Side-chain preferences of a minibinder at a coiled-coil surface

A surface built from helices offers a binder little opportunity for deep burial, and when its leucines and isoleucines lie among charged and amide side chains, the nonpolar area must be covered without stranding polar groups away from water. The site examined here, on a CT398-like coiled coil hairpin domain-containing protein from Bacillota, posed this problem. All structures and binding effects described below were predicted by computation, and none was measured.

Target sequence: MGEIEGLWELQKHTNILKDISKNLKEIGNGNRIKALGFKLEETEKRLLDLENKIEERENRLNKGNLILKEYDSKLQEIEKSLYEGNISDLKQLTFLNQERENITKKIEEKEMEILNLLEEMEELKKEFILIKEDFQALRKEYKKVVNEYKSFMEELKREAVDEKKKMEEISSSIDKELLKKYNELRKNRGRAVVEVIDNRCSGCNMVLPAITLVG

Starting minibinder, of 67 residues: SLSEEIVVSLFQSLFELLGLKQFLDSFKDEEFKKKLKKASDSKEGILLLMRLVIKGDVEKIKEVINQ

Predicted structure:
């Protein structure tokens, strides 16, 4: 009964290869890798948004400094007219004092705007640092998970090659007609060895004792 | 209180914009940056120093930073 034992071993290795193929398909979905990739993309978009917000405020800061320079120049002209000018007209003096007060208020308002911009930039830079740390940790985890998947896939592929080689060796030692019948019956969901045994014994109506099918 | 980095960035830009070249090399000196931050540790200190820089009062700027 060496050929029945050969068929039993062939079915065993066929089932192992079927399980390996199932695992390869499930791993190929890469749902964990996809989830980490999505988190990385969201975090990168947040970092880019923070960079844009910081840059916009830097531009406003630079423009504000230029405006302050203009206001200070204007104030100096007014003060020169008031203190070094030859003013004897009360209307002119009153006008220049009003203009001095107006420009001084504009300077103070612009200075407060610049301080508010600096405070906003400080908070944005703090948030950027924290999110950048999260991004770096996610990137490291992503690389680790990808490498683990690649290693596991390679191991499963090697095991599949080894199992296929064993199946070919066993198949070469089995009667071709019996192997042909086994392959035809295997299309019926892995009961091939039981059905082959039943066909060989159908003329004697024997119940096969203690033969365990590995599922 | 604002970080040293933010305060240094503000004043480096201001000195450059206003042509106060004698201070630009000072921004390579870490001790100068610390003194600048100390002088600018409050909103009032920042505003005072900004006004002095805009006016170009070099002697008063040195006095305030080196206190």
């Amino acid at each position: 009964m060496g050929e029945i034992e050969g068929l039993w071993e062939l079915q065993k290795h066929t089932n192992i290869l079927k399980d390996i193929s199932k695992n390869l398909k499930e791993i190929g979905n890469g749902n964990r890798i996809k989830a980490l990739g999505f988190k990385l993309e969201e975090t990168e978009k947040r970092l880019l948004d923070l960079e844009n917000k910081i840059e916009e405020r830097e531009n406003r800061l630079n423009k504000g400094n230029l405006i302050l320079k203009e206001y200070d120049s204007k104030l100096q002209e007014i003060e020169k007219s008031l203190y070094e000018g030859n003013i004897s007209d009360l209307k002119q003096l009153t006008f220049l004092n009003q203009e001095r007060e107006n420009i001084t208020k504009k300077i103070e308002e612009k200075e407060m705007e610049i301080l508010n911009l600096l405070e906003e930039m400080e908070e944005l830079k703090k948030e950027f640092i924290l999110i950048k740390e999260d991004f770096q940790a996610l990137r490291k985890e992503y690389k680790k998970v990808v490498n683990e998947y690649k290693s596991f896939m390679e191991e499963l592929k090697r095991e599949a090659v080894d199992e296929k080689k064993k199946m070919e060796e066993i198949s070469s030692s089995i009667d071709k007609e019996l192997l042909k019948k086994y392959n035809e019956l295997r299309k019926n969901r892995g009961r091939a060895v039981v059905e082959v045994i039943d066909n060989r014994c159908s003329g004697c109506n024997m119940v096969l004792p203690a033969i365990t099918l590995v599922g | 209180s604002l970080s040293e980095e933010i305060v240094v960035s503000l004043f480096q830009s201001l000195f450059e914009l206003l042509g106060l070249k004698q201070f630009l090399d000072s921004f390579k000196d870490e001790e100068f940056k610390k003194k600048l931050k100390k002088a600018s540790d409050s909103k009032e200190g920042i505003l005072l120093l900004m006004r002095l820089v805009i006016k170009g009062d070099v002697e008063k700027i040195k006095e305030v930073i080196n206190q």

The binder met the target through helix 1, the loop preceding it, and helix 4. Each variant was made from, and compared with, the best design up to that point, termed the reference. Mutations always refer to the binder.

For L2→H + L17→M + K43→Q, binding was predicted to fall sharply. In the reference, L2 lay against target L118, E119 and E122, L17 against target N65 and L66, and K43 formed a salt bridge with target E119. The variant could not be placed reliably, so the cost of losing a leucine's packing or the lysine's charge could only be inferred.

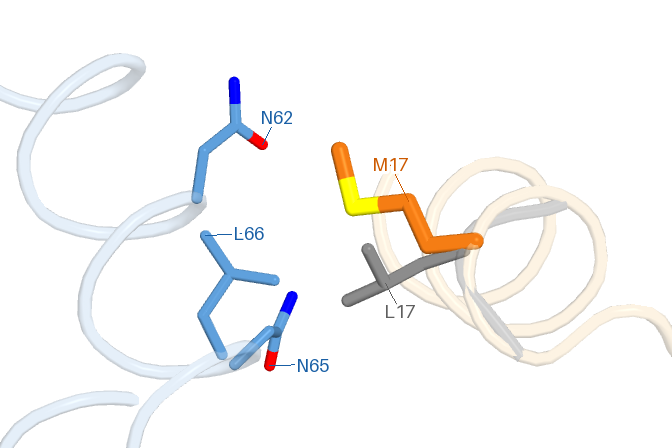
L17→M overlaid on the reference pose near target N62, N65 and L66, with the old side chain gray, the new one orange and target residues blue. In every panel, a dashed line is a polar contact in that particular model; only those that persist from model to model count as bonds in the text.

The computed affinity of K43→N + R51→Q trailed that of the reference by a wide margin, and no dependable complex emerged. Neutral amides could not reproduce the salt bridges from K43 to target E119 and from R51 to target E111, suggesting that this acidic stretch favored positive partners.

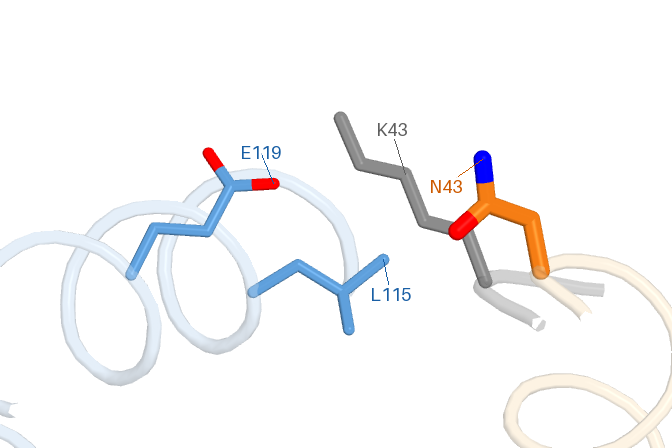
K43→N overlaid on the reference pose near target L115 and E119.

In the model, L2→Y + I46→Y + I54→H left the binder much less adherent, with its position unresolved. I46 had rested on target L115, and I54 on target L68 and D72. Rigid rings may have fitted poorly where aliphatic groups had sat.

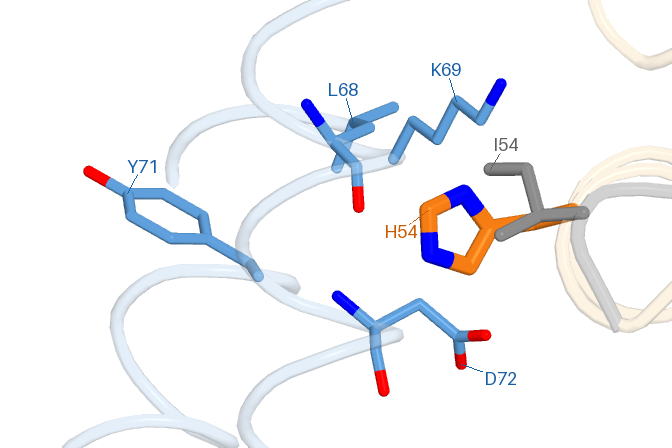
I54→H overlaid on the reference pose near target L68, K69, Y71 and D72.

Against the reference, L2→F + E5→I + M50→Q won decisively on predicted affinity. F2 retained contact with target L118 and E119 but not E122, while Q50 exchanged packing on target I114 for a hydrogen bond to target N65. Binder I46 lost contact with target L115, and I5, like E5, only grazed target K125. These contacts did not readily explain the gain, although removing a negative charge near an acidic surface may have helped. This variant became the reference.

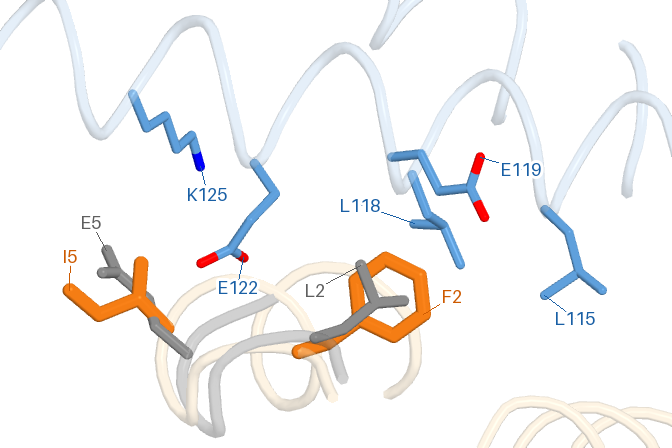
L2→F and E5→I with target L115, L118, E119, E122 and K125.

The L17→V + Q50→V + R51→K variant was predicted to bind far less strongly than the reference. V17 reached target L66 but no longer N65, V50 lost the hydrogen bond to that same asparagine, and K51 scarcely met target E111, the arginine's former salt-bridge partner. A new hydrogen bond from binder S13 to target N62 apparently did not compensate for the shorter side chains.

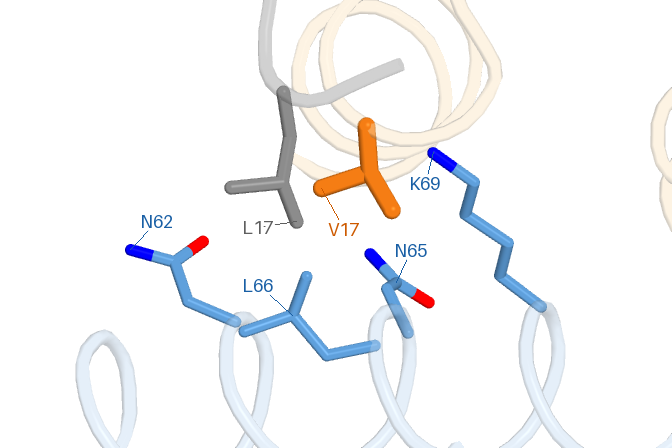
L17→V with target N62, N65, L66 and K69.

Calculations indicated that L10→P + L17→V + L18→F strongly disfavored complex formation, and they yielded no trustworthy arrangement. L10 had covered target L61 and L118, while L17 and L18 lay along target N65, L66 and K69. Proline, which lacks a backbone amide hydrogen, may have disrupted helix 1 as well as its packing.

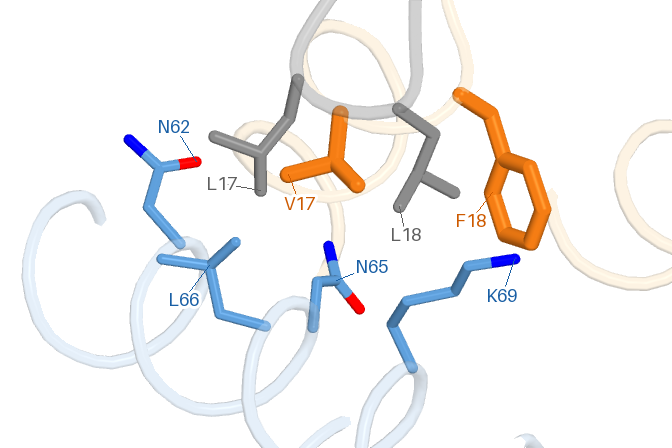
L17→V and L18→F overlaid on the reference pose near target N62, N65, L66 and K69.

With I5→V + L14→N + L18→N, binding was expected to drop steeply. L14 and L18 had leaned on target N65 and K69, respectively. The bound geometry was uncertain, but asparagine offers less nonpolar surface than leucine and forms helices less readily, and either property could have mattered.

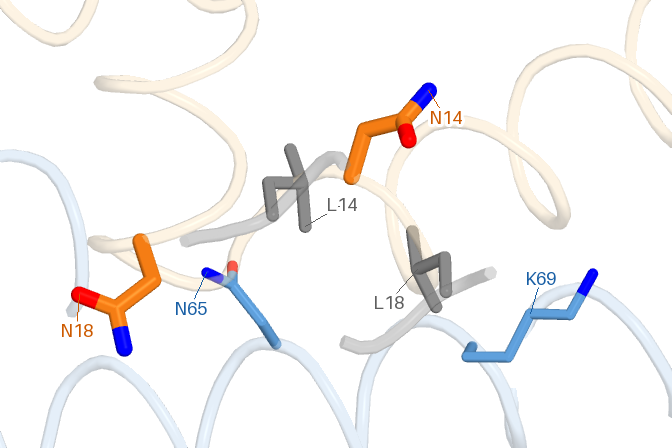
L14→N and L18→N overlaid on the reference pose near target N65 and K69.

The modelled affinity conferred by I6→E + L17→E lay far below that of the reference, with no settled placement. I6 had nestled among target L118, M121, E122 and K125, and L17 beside target N65 and L66. Carboxylates there would probably be costly to bury, and E6 risked repulsion from target E122.

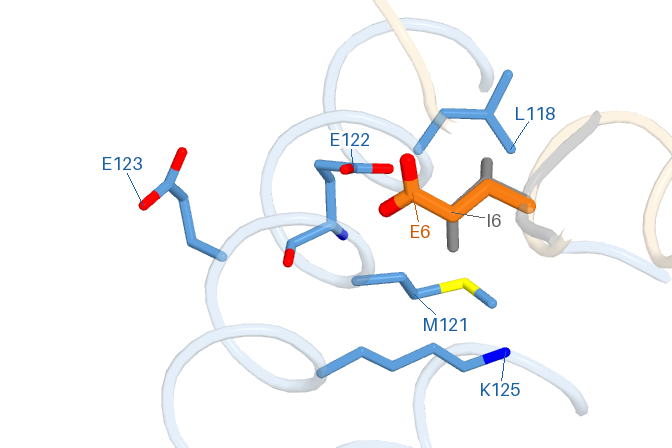
I6→E overlaid on the reference pose near target L118, M121, E122, E123 and K125.

The mutations L18→F + R51→P + K55→A greatly loosened the binder's predicted hold and left its orientation in doubt. Besides altering the residue against target K69, they removed the salt bridges from R51 to target E111 and from K55 to target D72. Proline may also have distorted helix 4.

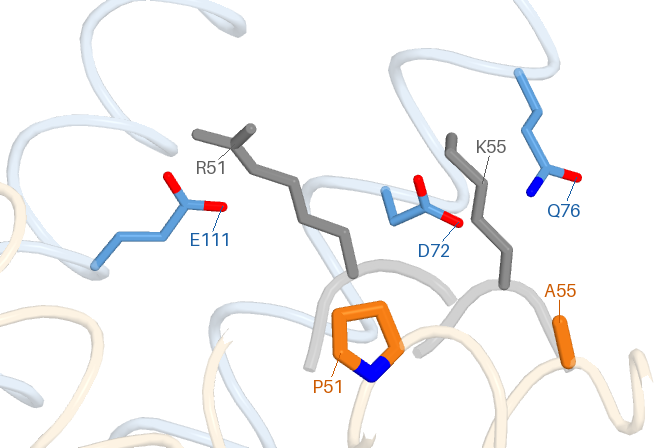
K55→A and R51→P overlaid on the reference pose near target D72, Q76 and E111.

Compared with the reference, S3→M + K43→N + R51→H lost heavily on computed affinity and gave no reliable complex. S3 had hydrogen-bonded to target E122, while K43 and R51 paired with target E119 and E111. Methionine lacks a hydroxyl, asparagine is neutral and histidine largely so, which plausibly left these glutamates poorly matched.

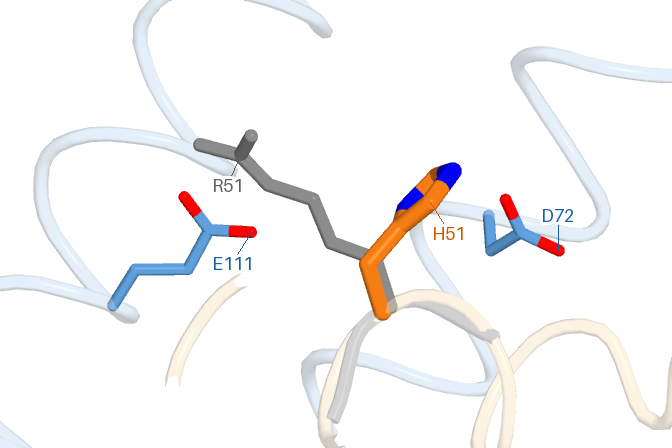
R51→H overlaid on the reference pose near target D72 and E111.

The I5→W + S9→W + L10→T variant bound much more weakly in the model. W5 lay against target K125, and W9 reached target E58, L61 and M121, whereas S9 had made no persistent contact. However, T10 kept target L118 but lost L61, and the binder shifted. The tryptophans may have displaced helix 1 while the smaller threonine weakened its anchoring.

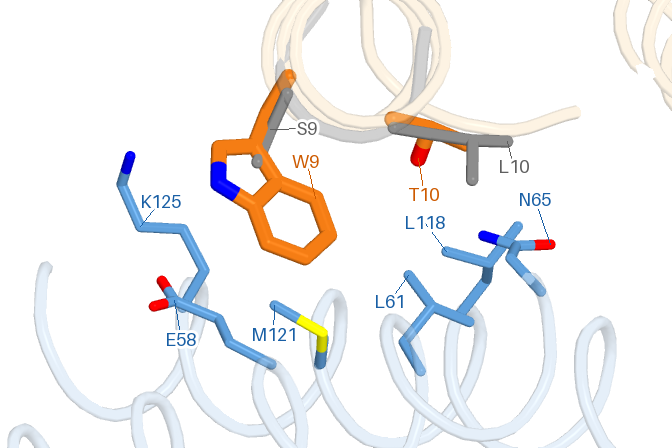
L10→T and S9→W with target E58, L61, N65, L118, M121 and K125.

According to the calculations, Q50→M + I54→R favored complex formation. M50 gave up the hydrogen bond to target N65 and returned to target I114. R54 kept the isoleucine's contact with target L68, though not K69, and formed salt bridges with target D72 and E111, while binder K55 lost its pairing with that aspartate. Arginine seemed suited to a leucine flanked by acids, having a nonpolar stem and a charged tip, but its contribution was not isolated. Both mutations were carried forward.

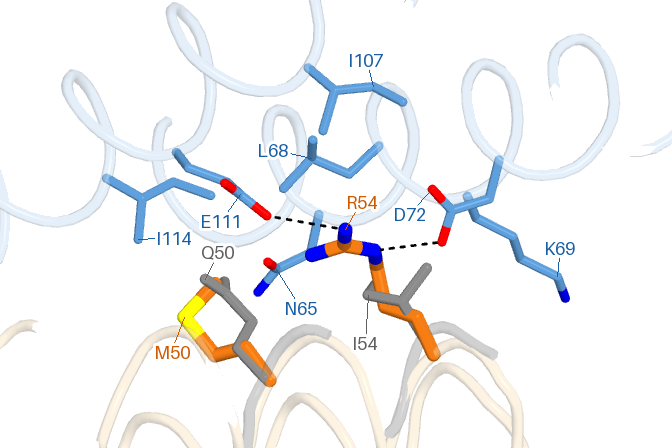
I54→R and Q50→M with target N65, L68, K69, D72, I107, E111 and I114.

For L18→M + R51→P + R54→K, the model anticipated a large decline in binding and offered no credible geometry. L18 had touched target K69, and the arginines had engaged target E111 and D72. Proline again threatened helix 4, so the result said little about the milder substitutions.

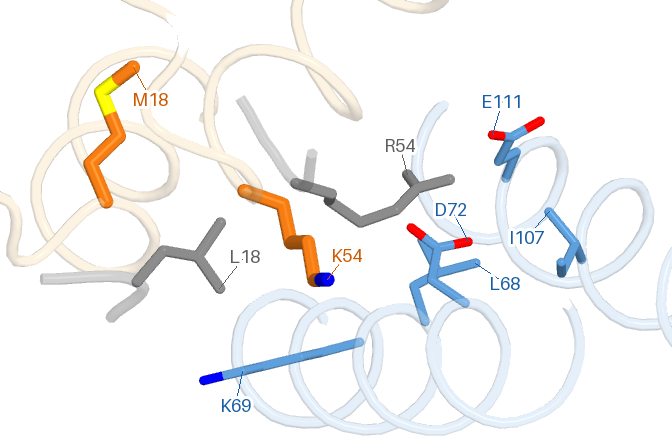
R54→K and L18→M overlaid on the reference pose near target L68, K69, D72, I107 and E111.

The predicted affinity of F2→V + L47→S fell far short of that of the reference, with no well-defined complex. F2 had covered target L118 and E119, and L47 target E111 and L115. The smaller replacements presumably buried less of these surfaces.

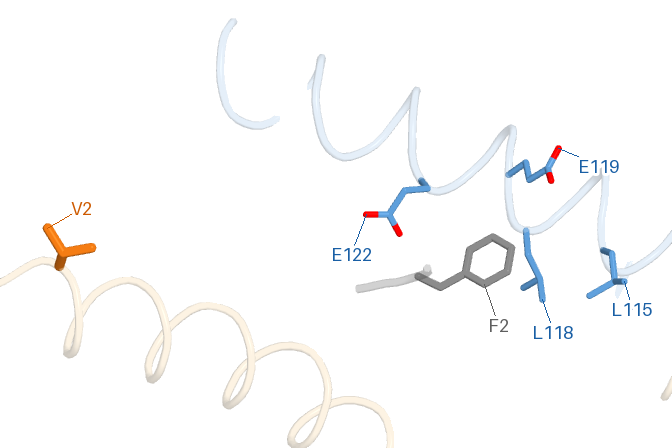
F2→V overlaid on the reference pose near target L115, L118, E119 and E122.

Together, F2→L + L10→F + L18→Y tightened the binder's modelled grip. L2 regained target E122, and F10 added target I114 to the leucine's contacts with target L61 and L118. Y18 still lay against target K69 but also hydrogen-bonded to its backbone and to target D72. Elsewhere, binder L17 and R54 gained packing against target K69 and E111, while binder I6, L14 and K43 lost it against target L118, N65 and L115, respectively. Fuller hydrophobic coverage and the tyrosine's hydrogen bonds may both have contributed, and this variant became the reference.

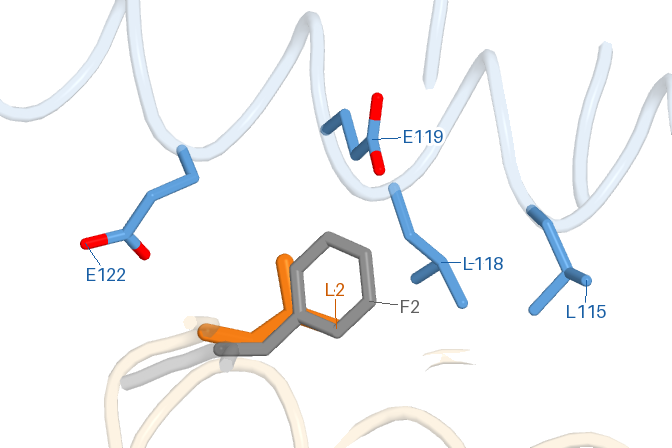
F2→L with target L115, L118, E119 and E122.

Set against the reference, L2→P + R51→A + R54→E lost substantially on predicted affinity. The binder adopted a different pose, in which P2 had no lasting contact and A51 merely brushed target K181. E54 formed a salt bridge with that lysine, lay against target L185 and hydrogen-bonded to target N188. Removing one positive charge and reversing another probably made the original position, beside target D72 and E111, unfavorable.

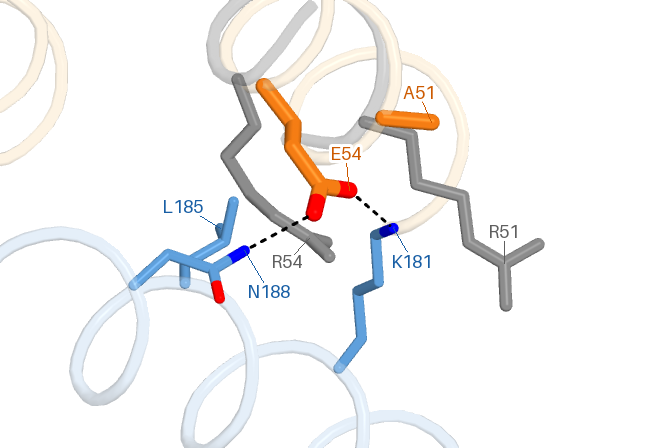
R54→E and R51→A near target K181, L185 and N188, with the reference binder overlaid on the variant's pose.

The I6→W + L47→E + R54→Y variant was computed to bind far less tightly and could not be positioned with confidence. Tryptophan may have crowded the space I6 occupied by target M121, E122 and K125. Glutamate put a like charge where L47 had met target E111, and tyrosine could not replace the salt bridges of R54.

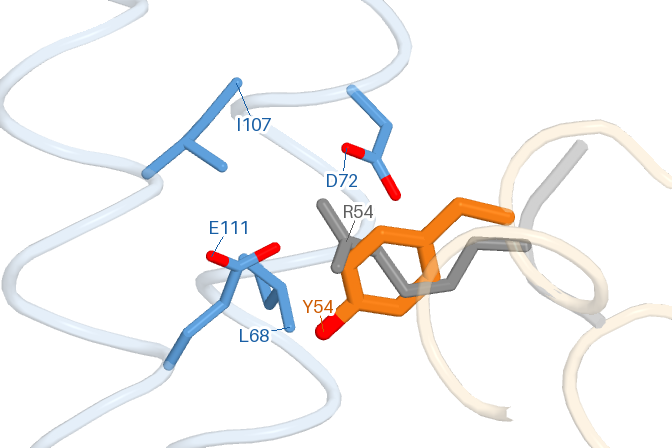
R54→Y overlaid on the reference pose near target L68, D72, I107 and E111.

Calculations indicated that Y18→R + M50→I was roughly neutral toward complex formation. R18 stayed against target K69 and replaced the tyrosine's hydrogen bonds with a salt bridge to target D72. I50 only skimmed target E111, I114 and L115, whereas M50 had packed against I114. Binder L47 regained target L115, and packing on target E111 passed from binder R54 to R51. Gains and losses may have cancelled, and the reference was retained.

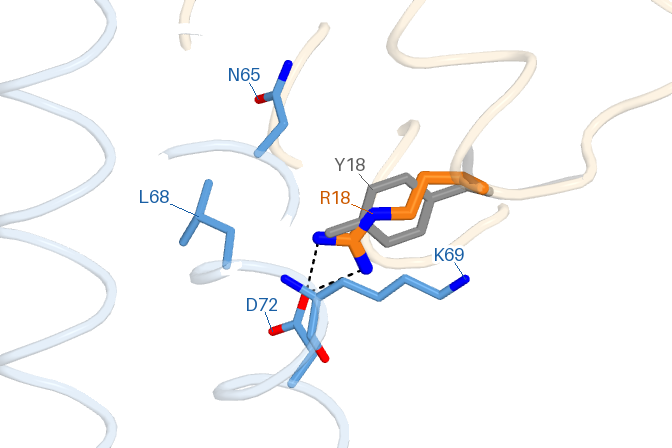
Y18→R with target N65, L68, K69 and D72.

The best design overall thus differed from the start by E5→I + L10→F + L18→Y + I54→R. It had a confidently modelled interface and was predicted to bind far better than the starting design.

Final sequence: SLSEIIVVSFFQSLFELYGLKQFLDSFKDEEFKKKLKKASDSKEGILLLMRLVRKGDVEKIKEVINQ

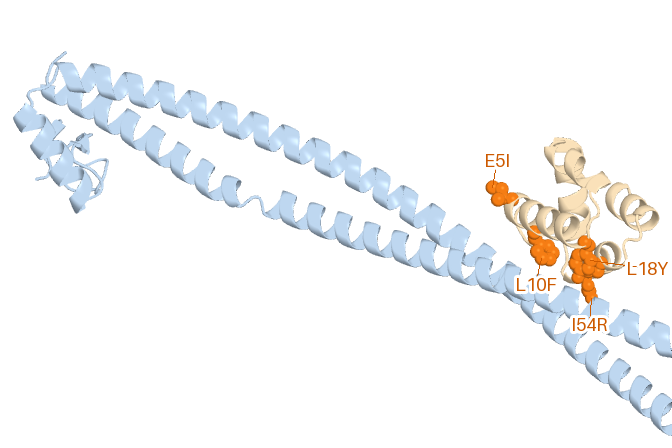
The final complex, with the target pale blue, the binder pale orange and side chains that differ from the start shown as orange spheres.

Although no mutation was tested alone, the predictions collectively favored a nonpolar center bordered by partners for the target's acids. Binder I6, F10, I46 and M50 covered the strip formed by target L61, I114, L115, L118 and M121, supported by leucines at binder positions 17 and 47 and leucine or phenylalanine at position 2. The favored designs also carried isoleucine at position 5, despite its scant contact. At the border, binder S3 hydrogen-bonded to target E122, and binder K43, R51 and R54 supplied positive charge to target E119, E111 and D72. Binder position 18 was best served by a side chain able to lie along target K69 and reach D72, as tyrosine and arginine both did. The predictions disfavored combinations that put proline in a helix, made packing residues smaller or acidic, loaded helix 1 with tryptophan, or removed the positive charges facing the target's glutamates.